User: A phenylalanine juts from a strand of my target, the WGR domain-containing protein of Methylobacterium tardum, into the junction of an antibody's heavy and light chains.

Target: MQSQCVTYRVLERLDGRFDIEVTGTNGFTVQREGFTSVTEADAALRDLRAALSIRRWHLVPQGGPALA

Starting Fv: VH: EVQLVESGGGLVQPGGSLRLSCAASGFTVSNYSIHWVRQAPGKGLEWVAYIYPKYGRTSYADSVKGRFTISADTSKNTAYLQMNSLRAEDTAVYYCARLLYSPSNFGVIAFAYWGQGTLVTVSS VL: DIQMTQSPSSLSASVGDRVTITCRASQSTTFDFAWYQQKPGKAPKLLIYSDSSLQSGVPSRFSGSRSGTDFTLTISSLQPEDFATYYCQQFDFSSSITFGQGTKVEIK

How should I read this interface?

Advisor: That is F28, part of a site spanning strands, loops and a helical face. Antibody residues are marked heavy or light, unmarked ones are the target's, and numbering is sequential along each chain. Every structure and binding effect here is computed, not measured. Each mutant is built on and compared with the baseline, the best design so far.

User: Judge heavy Y55W + Y101R: does binding drop?

Advisor: No, predicted binding climbs, making this the baseline. The larger tryptophan keeps the hydrogen bond to E33 and gives up one to D19, but spreads over R9, D19 and E21. The arginine only grazes E33, though neither mutation is isolated.

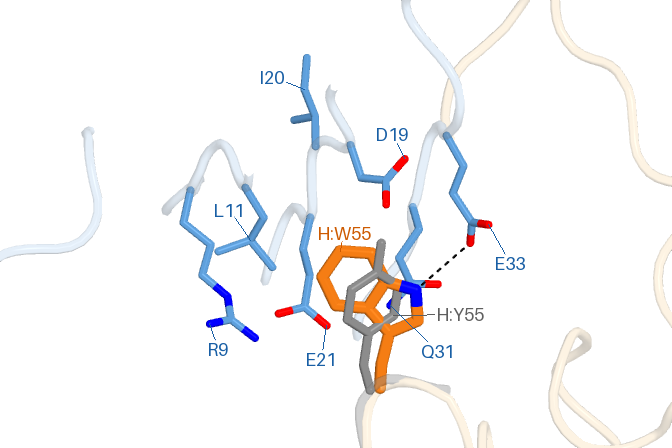
Heavy Y55W near R9, L11, D19, E21 and E33, with the old side chain gray, the new orange and target residues blue. In every panel, a dashed line is a polar contact in that particular model; the discussion ignores those that don't recur across predictions.

User: Heavy Y50V: keep or toss?

Advisor: Toss; modelled binding worsens sharply. Valine still meets F28 but cannot make tyrosine's hydrogen bonds to the T29 side chain and backbone, which probably secure this strand.

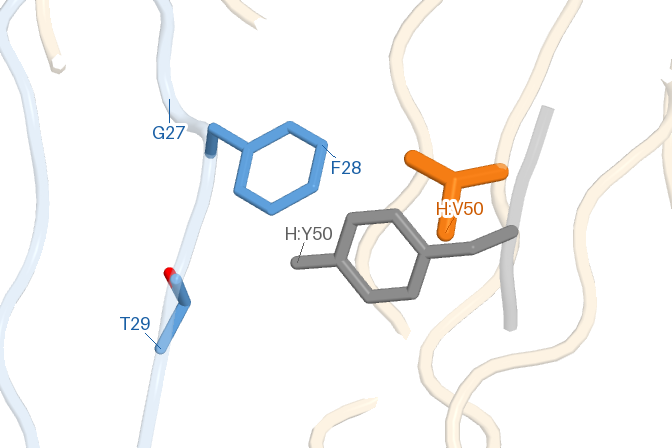
Heavy Y50V beside G27, F28 and T29.

User: What's heavy Y52L + W55F + R101K likely to do?

Advisor: Likely diminish binding greatly. Leucine and phenylalanine both forfeit hydrogen bonds to E33. The lysine forms a salt bridge there, apparently too little compensation.

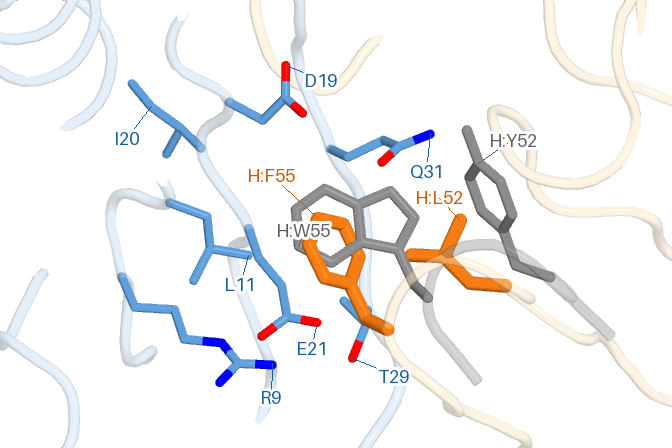
Heavy W55F + Y52L near L11, E21, T29 and Q31.

User: Does binding drop with heavy G107L + light F91L + light S96L?

Advisor: No, it is predicted to hold steady, and the baseline stays. Heavy L107 reaches L48 on the helix, while light L91 loses V30 and light L96 leaves F28. The gain and losses may cancel.

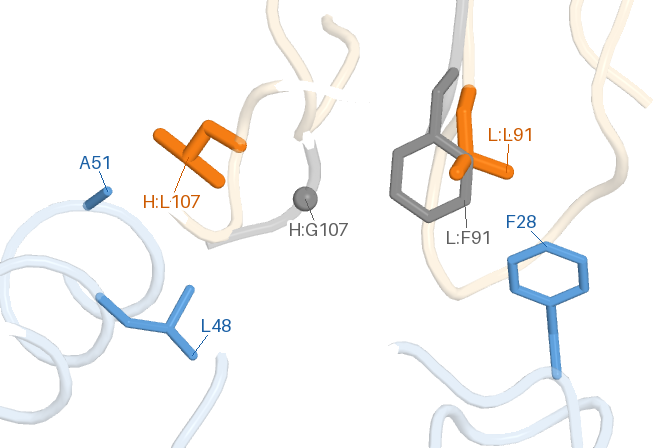
Heavy G107L + light F91L near F28, L48 and A51, with the old binder overlaid on the new pose.

User: Keep or toss heavy R57Y + light F93A + light S96Q?

Advisor: Toss; computed binding is far worse. No reliable pose emerges, so the new contacts are unknown. The baseline's light F93 nestles among V6, V22, V30, L52 and W57, a hydrophobic space alanine could hardly fill. Heavy R57's salt bridge to E21 is also sacrificed.

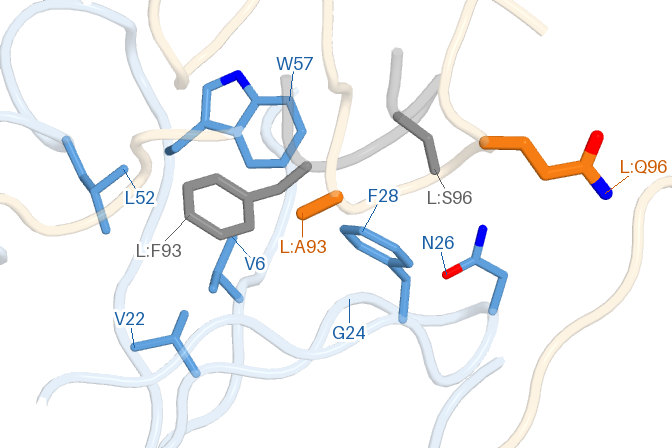
Light F93A + S96Q with V6, V22, F28, L52 and W57.

User: What should I expect from heavy H35Y + heavy F106A + light S96K?

Advisor: Weaker predicted binding. Heavy F106 spans strand residues I20, V22 and R32 and helix residues A44 and L48; alanine retains only A44. Heavy Y35 also loses F28 and the pose shifts, so the blame may be shared.

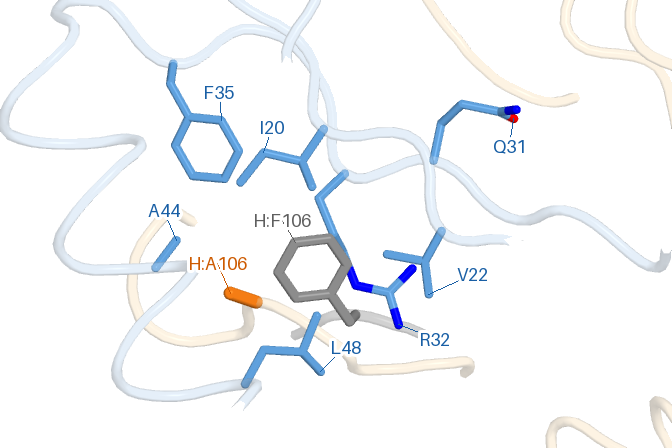
Heavy F106A among I20, V22, R32, A44 and L48.

User: Judge heavy Y50F + heavy S104L + light S28R: does binding fall?

Advisor: Yes, in the prediction it falls. Heavy F50 rests against F28 and T29 but lacks the hydroxyl that bonds to T29. That loss may outweigh heavy L104's new packing against F35 and E40. Light R28 merely brushes the helix.

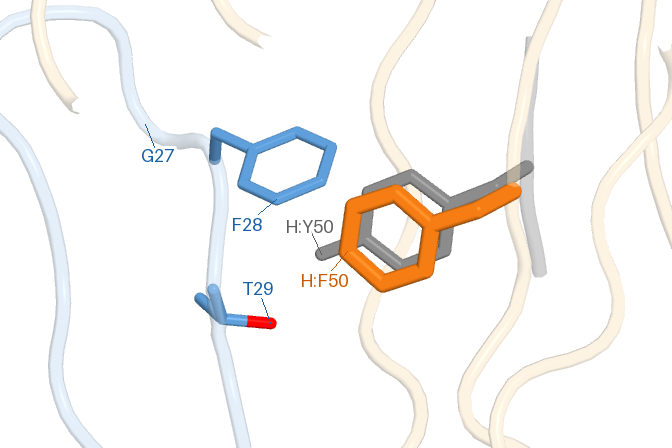
Heavy Y50F beside G27, F28 and T29.

User: Heavy W55Y + heavy S104T + light S96G: keep or toss?

Advisor: Toss; expected binding worsens. Tyrosine still bonds to E33 but no longer covers R9 and D19, suggesting that tryptophan's breadth helps. Heavy T104 stays peripheral, and light G96 gives up packing against F28.

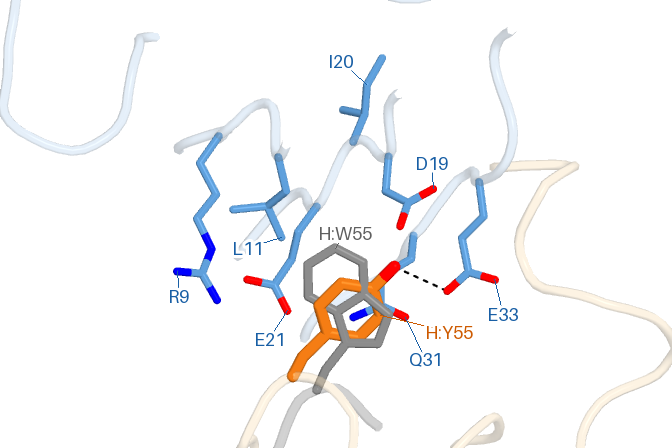
Heavy W55Y near R9, L11, D19, E21 and E33.

User: What's heavy A112D + light T30V + light S96G likely to do?

Advisor: Likely enhance binding, so this mutant becomes the baseline. Light V30 trades a backbone hydrogen bond to R55 for contact with A51, L52 and W57, a nonpolar patch that plausibly suits valine. Heavy D112 makes no lasting contact and light G96 only skims F28, though either could act indirectly.

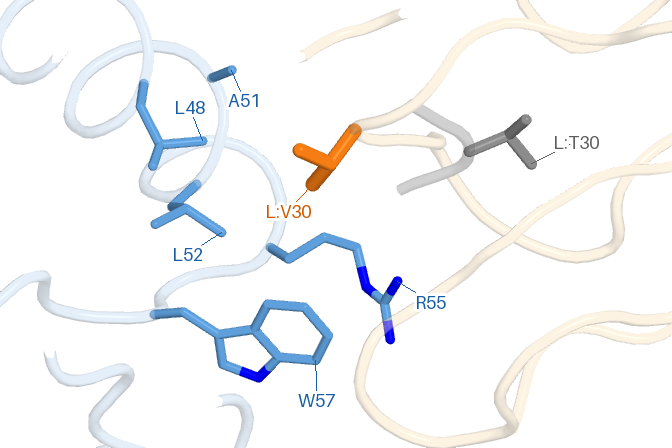
Light T30V near A51, L52, R55 and W57, with the old binder overlaid on the new pose.

User: Does heavy R57D + N105S + G107F make binding drop?

Advisor: No, modelled binding climbs, and all three carry forward. Heavy F107 lays a ring against L48 and A51, where glycine offers nothing. Heavy D57 bonds to T29 and removes a positive charge near R9, but now faces E21 with like charge instead of a salt bridge. Heavy S105 loses a backbone bond to R32. The individual contributions are unresolved.

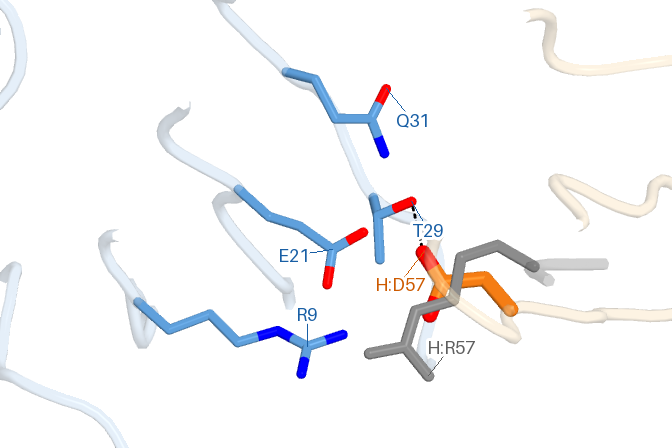
Heavy R57D among R9, E21, T29 and Q31.

User: Keep or toss heavy W55Y + heavy D57R + light G96S?

Advisor: Toss; these reversions weaken predicted binding. Of tryptophan's broad packing, tyrosine retains only L11, and its hydrogen bond goes to D19. Heavy R57's restored salt bridge to E21 apparently cannot compensate, and light S96 hardly reaches N26.

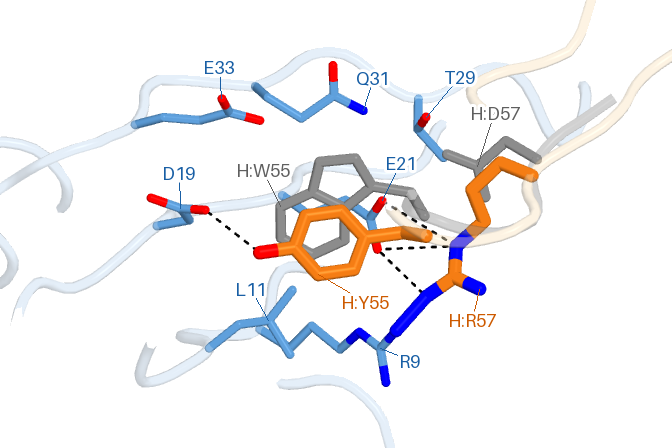
Heavy W55Y + D57R near R9, L11, D19, E21 and T29.

User: What's heavy R101K likely to do to binding?

Advisor: Likely nothing, so arginine stays. Both side chains form a salt bridge with E33, suggesting either positive charge serves.

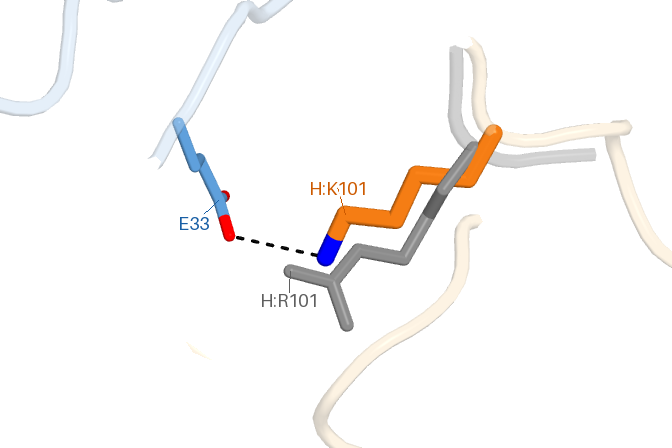
Heavy R101K beside E33.

User: Judge heavy W55R + D57R + F107L: does binding drop?

Advisor: No, computed binding holds steady, leaving the baseline unchanged. Heavy R55 exchanges much of the ring's packing for salt bridges to D19 and E33, perhaps another way to satisfy this acidic patch. Heavy R57 pairs with E21, while heavy L107 keeps A51 but loses L48.

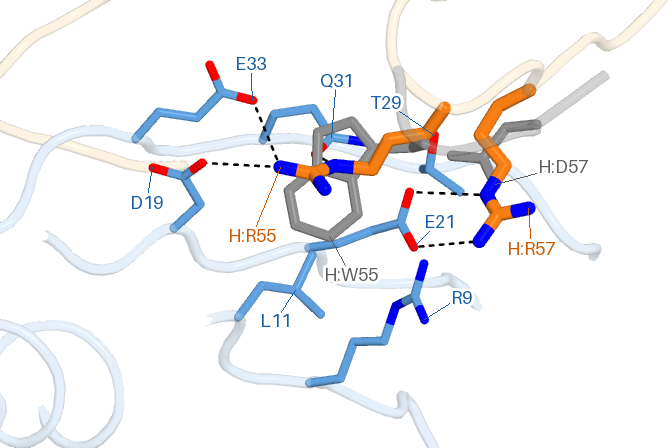
Heavy W55R + D57R near R9, D19, E21 and E33.

User: Heavy S59N: keep or toss?

Advisor: Keep; predicted binding improves, giving a new baseline. Serine scarcely reaches N26, whereas the longer asparagine hydrogen-bonds to its backbone and leans against F28. That extra reach probably explains the gain.

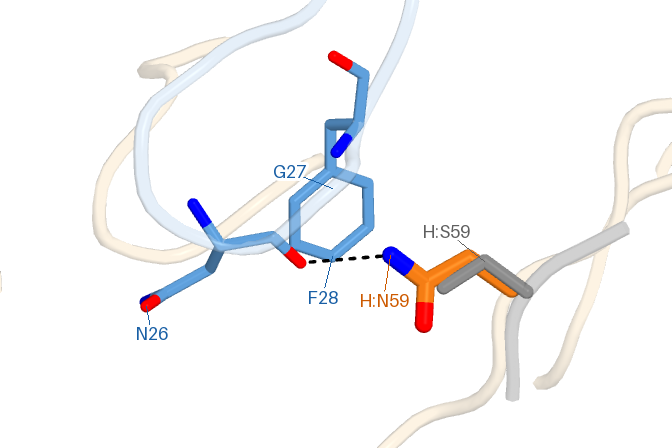
Heavy S59N beside N26, G27 and F28.

User: How is heavy S104T + light S94G likely to affect binding?

Advisor: Likely very little, and neither is adopted. Heavy T104 grazes R32 just as serine does. Light G94 keeps the bond to N26, which uses its backbone and needs no side chain.

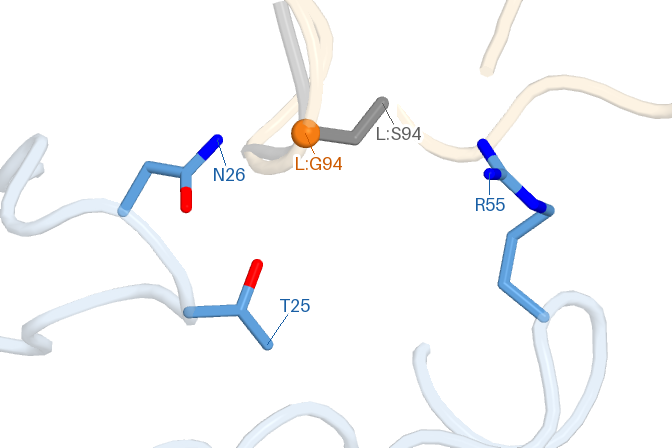
Light S94G near T25, N26 and R55.

User: Does binding fall with heavy S104D + heavy F106V + light F31W?

Advisor: Yes, it is predicted to fall steeply. Heavy V106 only brushes R32, losing phenylalanine's packing between strands and helix. Light W31 gains helix contacts and heavy D104 a backbone bond to R32, but these seem poor substitutes.

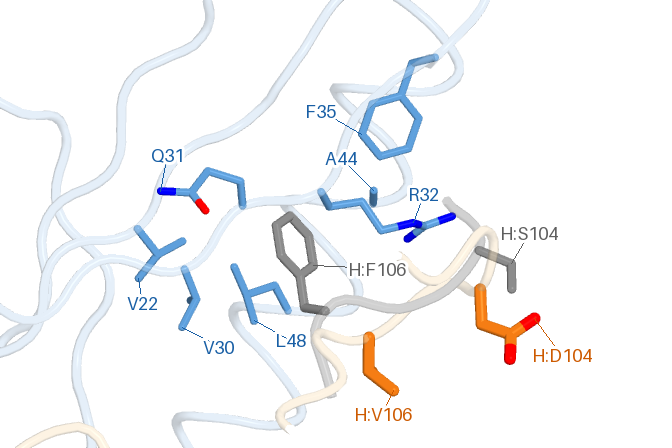
Heavy F106V + S104D near V22, R32, A44 and L48.

User: Light V30L + F91W + S95I: keep or toss?

Advisor: Toss; modelled binding is far weaker. Light L30 leaves A51, L52 and W57 for R55. Light W91 meets the same F28 and V30 as before, and light I95 just skims N26. The added bulk may fit poorly, but no single culprit is established.

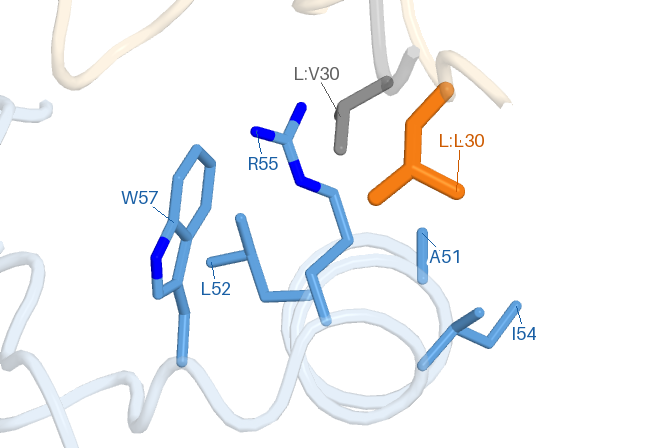
Light V30L near A51, L52, R55 and W57.

User: What's heavy Y52F + D57N + F106R likely to do?

Advisor: Likely diminish binding. The charged heavy R106 leaves the hydrophobic pocket, although heavy F107 takes over some of its contacts. Heavy F52 loses the hydrogen bond to E33, while heavy N57 gains one to E21.

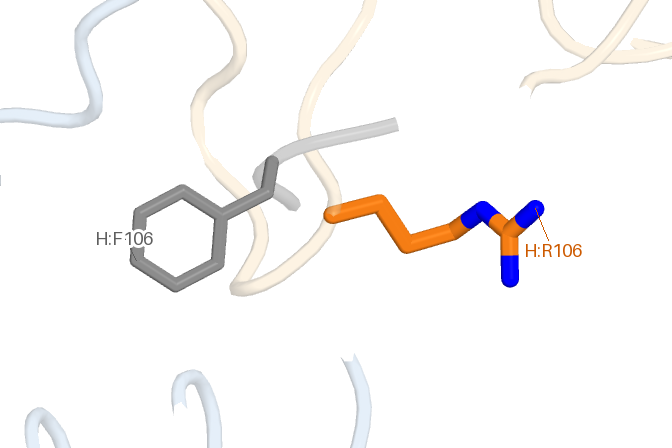
Heavy F106R, with the old binder overlaid on the new pose and no target residue near enough to draw.

User: Which design comes out best overall?

Advisor: The baseline carrying heavy Y55W + R57D + S59N + Y101R + N105S + G107F + A112D and light T30V + S96G. Its predicted binding is far better than the start's, with a confidently modelled interface.

Final Fv: VH: EVQLVESGGGLVQPGGSLRLSCAASGFTVSNYSIHWVRQAPGKGLEWVAYIYPKWGDTNYADSVKGRFTISADTSKNTAYLQMNSLRAEDTAVYYCARLLRSPSSFFVIAFDYWGQGTLVTVSS VL: DIQMTQSPSSLSASVGDRVTITCRASQSTVFDFAWYQQKPGKAPKLLIYSDSSLQSGVPSRFSGSRSGTDFTLTISSLQPEDFATYYCQQFDFSSGITFGQGTKVEIK

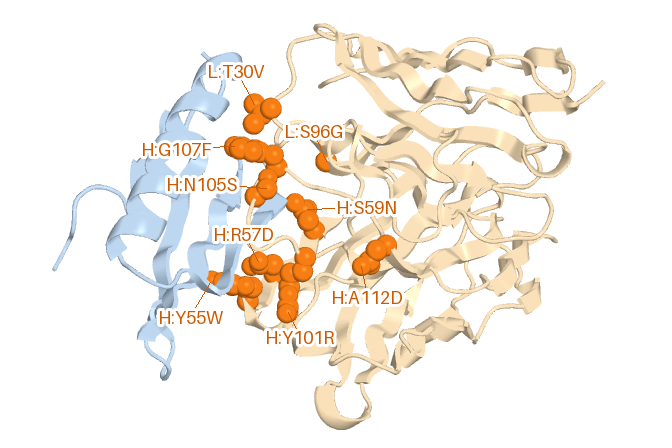
The whole final complex, target pale blue and binder pale orange, with side chains that differ from the start as orange spheres.

User: So what does this target want from a binder?

Advisor: The predictions favor aromatic anchors between the strands and helix: heavy F106 against I20, V22, A44 and L48, and light F93 against V6, V22, L52 and W57. On the helix, they favor compact, nonpolar light V30 and a hydrophobic side chain at heavy 107.

Along the strands and loop, they favor well-placed hydrogen bonds: heavy Y50 to T29, heavy Y52 to E33 and heavy N59 to N26. Heavy 55 suits a broad tryptophan, though arginine is tolerated in one combination, and heavy 101 accepts arginine or lysine.

They argue against shrinking the anchors, putting a charge at heavy 106, removing those tyrosine hydroxyls, or enlarging light 30, 91 and 95 together. Only heavy 50, 59 and 101 are changed alone, so the other preferences are inferred from combined mutations.